The binder covers a mixed surface on its target, a sulphotransferase Stf0 domain-containing protein. A largely hydrophobic patch of tryptophan, isoleucine and leucine lies beside a cluster of charged side chains, with loops offering further contacts.

Target sequence: MRPRQSYTIWFAQRTGSTLLYAALASTGLAGRPGEWLLTDQDQSSAGLPELQEIWRRGTTPNGVFGVKCSWDGPLFEQWFGVFRKASPLPQDASRPVVWDSAFPNGKHIFMTRRNKVRLAVSWWRAIVSGEWHRVHGQPPLQADLADRYDFAAIRHLLLEADLREAAVQEFFSQGDITPLTLVYEDFVANYEETVHRVLDFLDLGEAPVLQPHYDRIADEVAEAWVQRFRQESQSGWTKRIW

Starting design, a 64-residue minibinder with three helices: MSKEEIREKVKEYFNNPDMDQSALSFIAFLLSLTRTSDDPEIRELANKSAKAMMREYRRREDEK

Predicted structure:
């Protein structure tokens, strides 16, 4: 069941990818852009059947396929191998050519965030505190999570986010791809307008955009961690940006 | 994160059916550890843990 039209949302963690997913999925017209490549499978022997299952999960009845991905080097090396086996391509076909063969008529969306330190802090906080148990009307998580600050973990996640973005940008450069770029801070400030820009980019016309239902509460612990991380990582900094 | 902390977070995920977003953040972290940790025992544990969690995450998604 090869899709008529495809798109990929390339994201780093904590750039609003789930928010965009929910908005697009709710239209019923923009595929189902889930994380269909996030599997535990050894893909060394996989091929077309695995690609067909990805298509099935991500395609809405109108033939639009969506997937959202965060670049993990070894995982993506396995998937590029699968996609090469699924299509008759030259052995030296570049990664963008391989991707295009698997996901036809493809468009690319790139999600990023300006405040990289806050991205890394948000990522670590999600790991240690979770966002589970946050039901509408319930009080926020207790501030006692402040003792879970971990400089080395936050630094690791900051570097990881930067490296994943660099890999995606190289993929775009190699393929002469100009993505639609969404910046988290702008997206959350202009939610409905951003979703309409995405729908227009995908040639899907205007659809009702459901408002997100969040209970967003000020995260003073995260801001304290951001300030602490900057102080610890940038004290005495003369020749090094990070 | 110590090996014991990794094991405890994995158990917490399996014991709590509503932990989807925290699981995704943790899976992404575990995948990065398989590449970057200097400790081969942590790399092995991170790999096994990420695989187990991805399998359970997929199972939960398929039931929705």
């Amino acid at each position: 069941m090869r899709p008529r039209q495809s798109y990929t949302i390339w994201f780093a963690q904590r750039t609003g990818s789930t928010l965009l997913y929910a908005a697009l999925a709710s239209t019923g017209l923009a595929g189902r852009p889930g994380e269909w490549l996030l599997t535990d499978q050894d893909q060394s022997s996989a091929g077309l059947p695995e690609l067909q299952e990805i298509w099935r999960r991500g395609t809405t009845p109108n033939g639009v396929f969506g997937v959202k991905c965060s670049w993990d080097g070894p995982l993506f090396e396995q998937w590029f191998g699968v996609f090469r086996k699924a299509s008759p391509l030259p052995q030296d076909a570049s990664r963008p050519v391989v991707w295009d063969s698997a996901f036809p008529n493809g468009k690319h969306i790139f999600m990023t965030r300006r405040n990289k330190v806050r991205l890394a802090v948000s990522w670590w906080r999600a790991i240690v505190s979770g966002e589970w148990h946050r039901v509408h009307g319930q009080p926020p998580l207790q501030a006692d999570l402040a003792d879970r600050y971990d400089f080395a973990a936050i630094r690791h996640l900051l570097l990881e986010a930067d490296l994943r973005e660099a890999a995606v940008q190289e993929f775009f450069s190699q393929g002469d791809i100009t993505p639609l770029t969404l910046v988290y801070e702008d997206f959350v400030a202009n939610y409905e307008e951003t979703v309409h820009r995405v729908l227009d980019f995908l040639d899907l016309g205007e659809a009702p955009v459901l408002q997100p239902h969040y209970d967003r509460i000020a995260d003073e612990v995260a801001e304290a961690w951001v300030q602490r991380f900057r102080q610890e990582s940038q004290s005495g900094w003369t020749k090094r940006i990070w | 994160m110590s090996k014991e902390e990794i094991r405890e977070k994995v158990k917490e995920y399996f014991n709590n059916p509503d932990m989807d977003q925290s699981a995704l953040s943790f899976i992404a972290f575990l995948l990065s550890l398989t590449r970057t940790s200097d400790d081969p025992e942590i790399r092995e544990l991170a790999n096994k843990s990420a695989k187990a969690m991805m399998r359970e995450y997929r199972r939960r998604e398929d039931e929705k």

The structures here are modeled, so every effect on binding is a prediction rather than a measurement. Each mutation is made in the binder and judged against the running best, which begins as the starting design.

## Round 1: position 58

Put simply, tryptophan in place of Arg58 is predicted to make this binder stick far less tightly. Arg58, on the third helix, rests against the target's Arg57 despite their shared positive charge. Tryptophan removes that repulsion but adds a bulky ring. The variant has no reliable bound arrangement, so the cause stays uncertain.

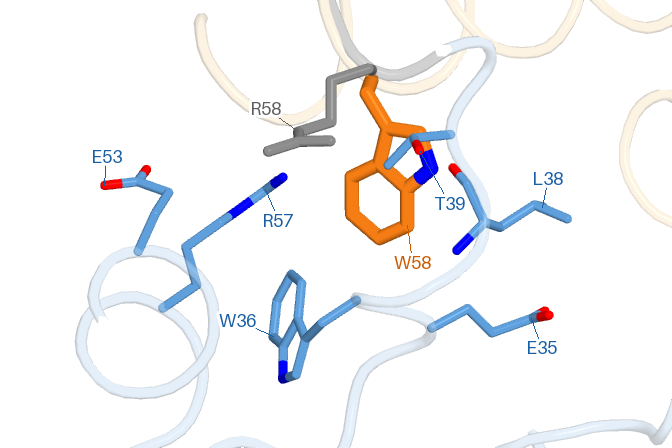
Tryptophan (orange) in place of Arg58 (gray), laid onto the earlier pose, with target residues in blue, including Leu38, Thr39 and Arg57. Dashes in these pictures mark polar contacts in a single prediction; some don't hold up in repeat predictions, and the text doesn't count them.

## Round 2: position 51

Our model suggests that tyrosine in place of Lys51 severely hinders recognition of the target. Lys51, also on the third helix, lies against the target's Asp40. Losing a positive charge beside that acid may matter, but the variant cannot be placed with confidence.

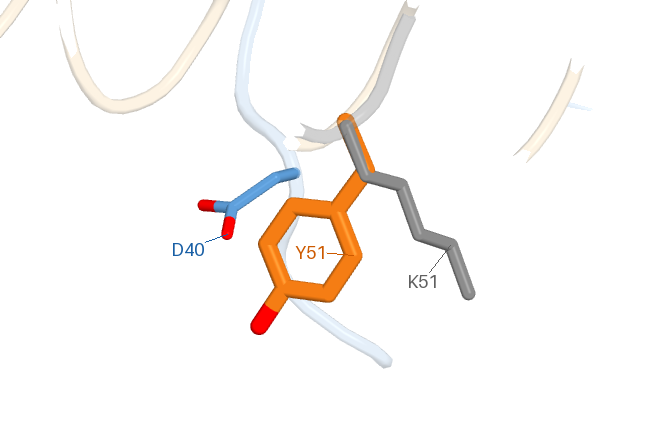
Tyrosine in place of Lys51, laid onto the earlier pose beside the target's Asp40.

## Round 3: position 31

The binder with glutamine in place of Leu31 is expected to bind far more avidly, and it becomes the running best. On the second helix, leucine presses a greasy side chain against the target's charged Asp72. Glutamine keeps that contact and adds a hydrogen bond to the target's Arg164, so its amide probably suits this polar spot better. Next door, the binder's Ser32 gains a hydrogen bond to the target's Glu160.

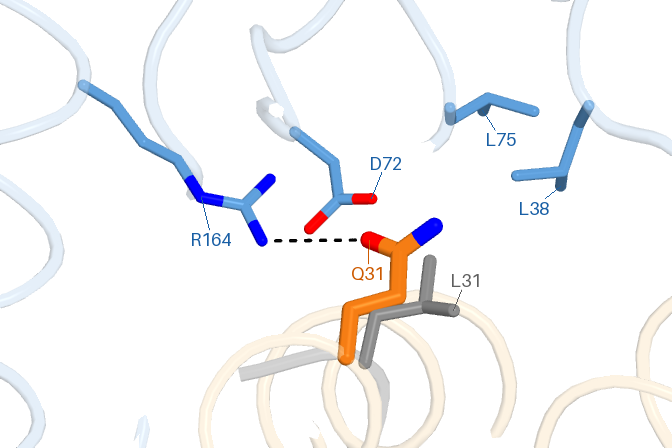
Glutamine in place of Leu31, with the target's Leu38, Asp72, Leu75 and Arg164.

## Round 4: position 51

With Gln31 on board, tyrosine in place of Lys51 is again predicted to make the binder stick far less tightly. The lysine that meets the target's Asp40 is gone, and once more no dependable pose emerges to show what tyrosine does there.

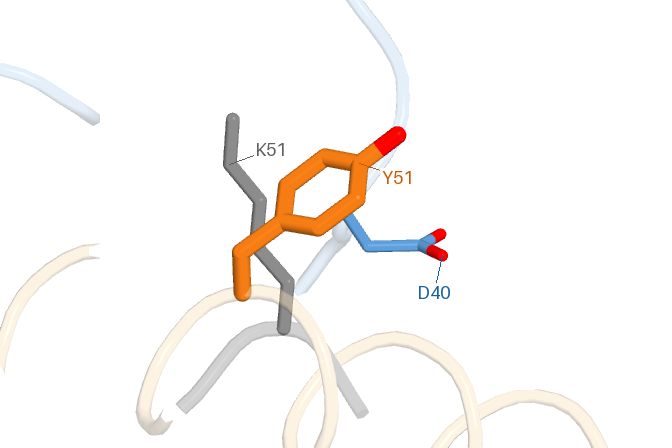
Tyrosine in place of Lys51, with the target's Asp40.

## Round 5: position 12

Our model suggests that arginine in place of Glu12 strongly impairs recognition. Glu12, on the first helix, only grazes the target's Gly130, while arginine hydrogen-bonds to the backbone of neighboring Ser129. But the binder shifts. Its Lys9 and Ser25 lose hydrogen bonds to the target's Ile127 and Trp123, respectively, and its Phe26 leaves Ile127. The new bond apparently cannot repay those losses.

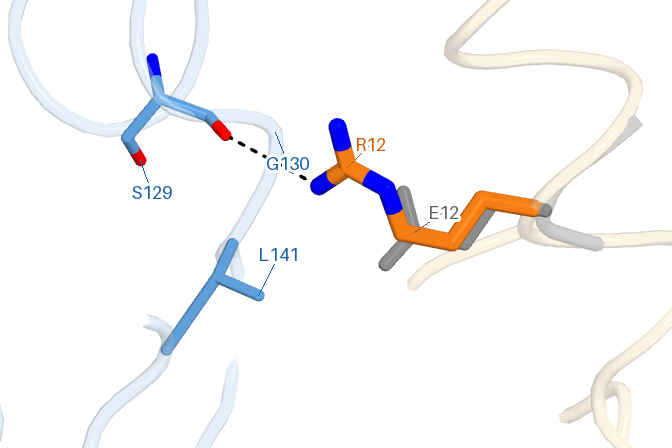
Arginine in place of Glu12, with the old binder laid onto the new pose near the target's Ser129, Gly130 and Leu141.

## Round 6: position 28

The binder with serine in place of Ala28 is expected to bind far less avidly than the running best. This second-helix alanine nestles against the target's Gln13 and Trp123, its backbone hydrogen-bonded to Arg164. Serine meets the target's Leu38 instead, and the shifted binder loses the same Ile127 and Trp123 contacts as in round 5, though it gains others. The site seems to prefer a small nonpolar group.

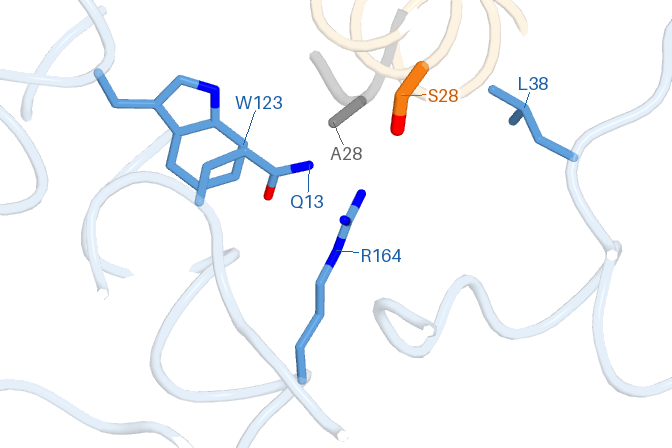
Serine in place of Ala28, with the target's Gln13, Leu38, Trp123 and Arg164.

## Round 7: position 18

In short, asparagine in place of Asp18 greatly loosens the predicted grip. Neither residue makes lasting contact with the target from this binder loop, so direct contacts do not explain it. The pose does shift, again trading contacts with the target's Ile127 and Trp123 for others.

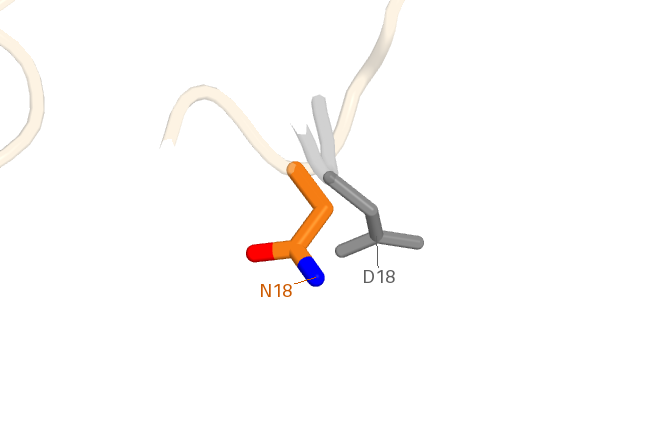
Asparagine in place of Asp18, with the old binder laid onto the new pose and no target residue close enough to draw.

## Round 8: position 55

Our model suggests that glutamate in place of Arg55 sharply hinders recognition. Arg55, on the third helix, forms a salt bridge with the target's Asp40, which glutamate hardly touches. Reversing the charge plausibly releases an anchor, and the binder shifts, shedding contacts with the target's Ile127 and Trp123.

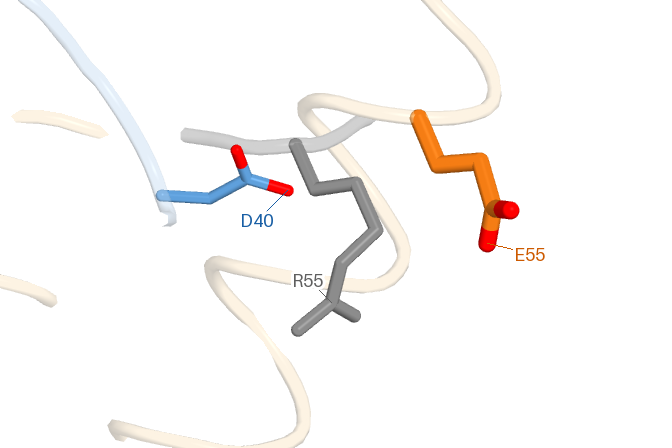
Glutamate in place of Arg55, with the target's Asp40.

## Round 9: position 16

The binder with methionine in place of Asn16 is predicted to bind far less avidly. This loop position has no stable target contact before or after, so the effect may be indirect. Some contacts appear elsewhere, but the binder's Phe26, Phe29 and Gln31 lose their links to the target's Ile127, His156 and Arg164, respectively.

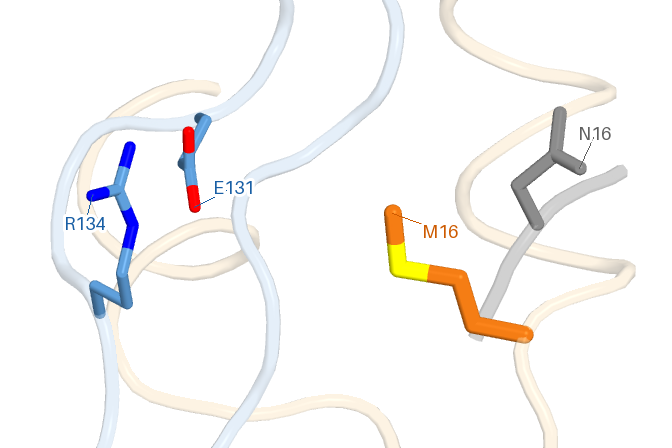
Methionine in place of Asn16, with the target's Glu131 and Arg134.

## Round 10: position 58

Put simply, glutamate in place of Arg58 leaves the modeled binder sticking about as before. Repulsion from the target's Arg57 becomes a salt bridge, and a hydrogen bond forms with the target's Thr39. These look favorable, but may only offset the cost of pulling charged groups away from water. The running best keeps Arg58.

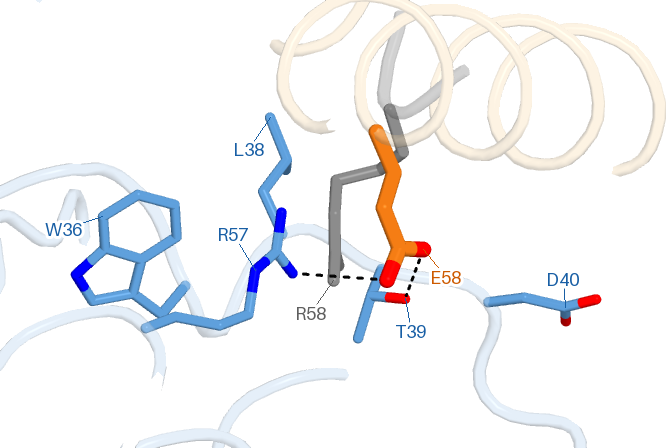
Glutamate in place of Arg58, with target residues including Thr39, Asp40 and Arg57.

## Round 11: position 29

Our model suggests that tyrosine in place of Phe29 enhances recognition, and it joins Gln31 in the running best. From the second helix, phenylalanine lies against the target's Ile127, His156 and Leu157. Tyrosine keeps these partners and also reaches the target's Trp124, which the binder's Met1 now touches too. The hydroxyl probably extends a ring that already fits well.

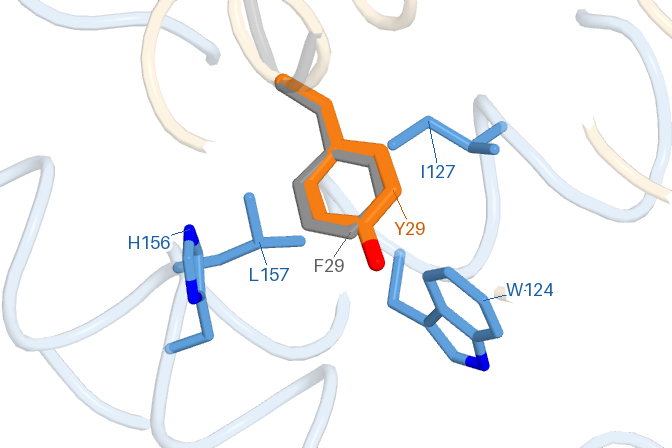
Tyrosine in place of Phe29, with the target's Trp124, Ile127, His156 and Leu157.

## Round 12: position 24

The binder with valine in place of Leu24 is expected to bind about as avidly as the running best. This second-helix leucine only brushes the target's Glu35 and Leu38. Valine settles against Leu38, while the binder's Ser22 loses touch with the target's Gly130. It looks like an even trade, and Leu24 stays.

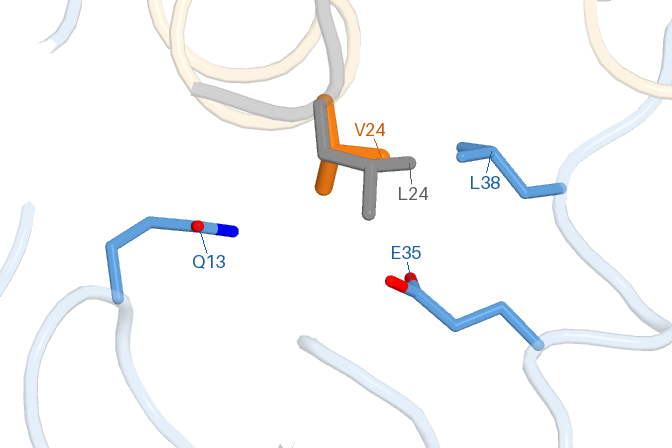
Valine in place of Leu24, with the target's Gln13, Glu35 and Leu38.

## Round 13: position 31

In short, asparagine in place of Gln31 is predicted to make the binder stick far less tightly. Asparagine offers the same amide on a side chain one carbon shorter. It loses the hydrogen bond to the target's Arg164 and scarcely meets Asp72, suggesting that reach matters as well as polarity.

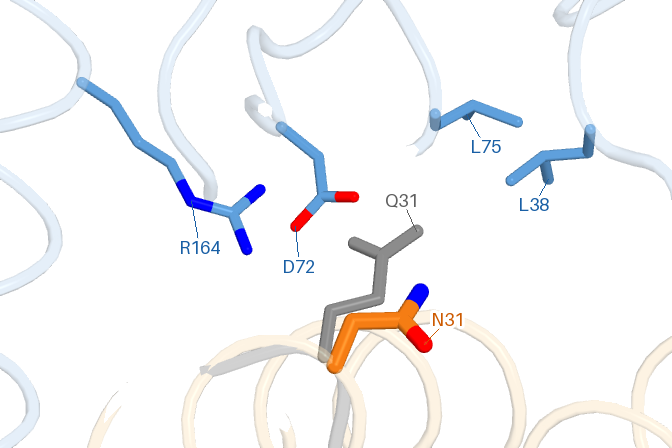
Asparagine in place of Gln31, with the target's Leu38, Asp72, Leu75 and Arg164.

## Round 14: position 26

Our model suggests that isoleucine in place of Phe26 hinders recognition. Both residues contact the target's Ile127 from the second helix, but the binder's Ser22 and Ser32 lose their packing against the target's Gly130 and His156. The broad aromatic ring may seat the helix better than a branched side chain does.

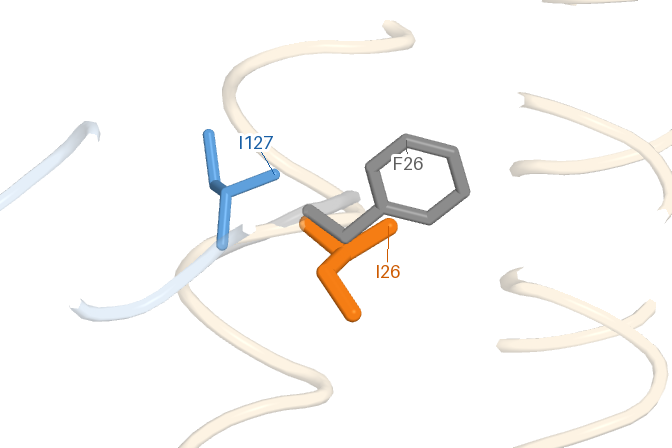
Isoleucine in place of Phe26, with the target's Ile127.

## Round 15: position 31

The binder with aspartate in place of Gln31 is expected to bind far less avidly than the running best. The hydrogen bond to the target's Arg164 disappears, and a negative charge now sits near the target's Asp72. Short reach and repulsion probably both contribute.

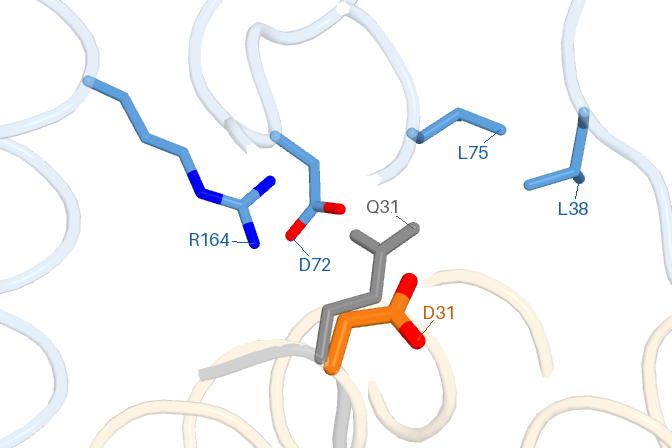
Aspartate in place of Gln31, with the target's Leu38, Asp72, Leu75 and Arg164.

## What this target wants

The best design overall comes from round 11, with glutamine in place of Leu31 and tyrosine in place of Phe29. Its interface is modeled with confidence, and it is predicted to bind far better than the start.

Final sequence: MSKEEIREKVKEYFNNPDMDQSALSFIAYLQSLTRTSDDPEIRELANKSAKAMMREYRRREDEK

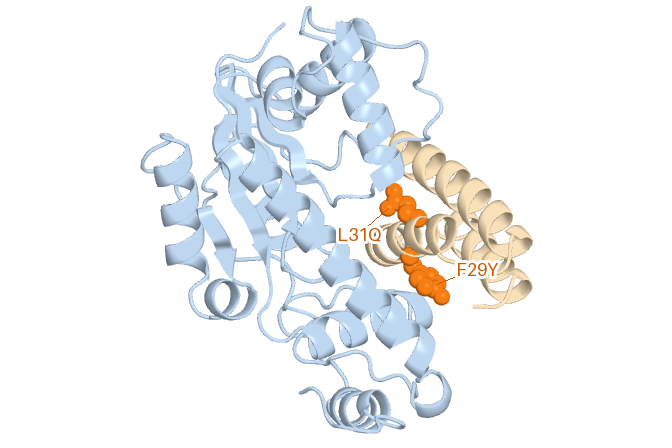
The final complex, with the target pale blue, the binder pale orange and its Tyr29 and Gln31 side chains as orange spheres.

The predictions favor an interface carried by the binder's second helix. They prefer aromatic rings at positions 26 and 29 against the target's Ile127, with tyrosine at 29 reaching Trp124, and a small alanine at 28 against the target's Trp123. Position 31 does best with glutamine, neutral, polar and long enough to meet both Asp72 and Arg164 on the target. The binder's Ser32 and Arg35 also engage this charged region, though neither is varied here.

On the third helix, the predictions favor keeping positive Lys51 and Arg55 beside the target's Asp40. Binder position 58 accepts either arginine or glutamate, much as 24 accepts leucine or valine. They disfavor bulky aromatics at 51 and 58, and short or greasy side chains at 31. They also urge caution at binder positions 12, 16 and 18, where residues with little direct contact can still unsettle the hold on the target's Ile127.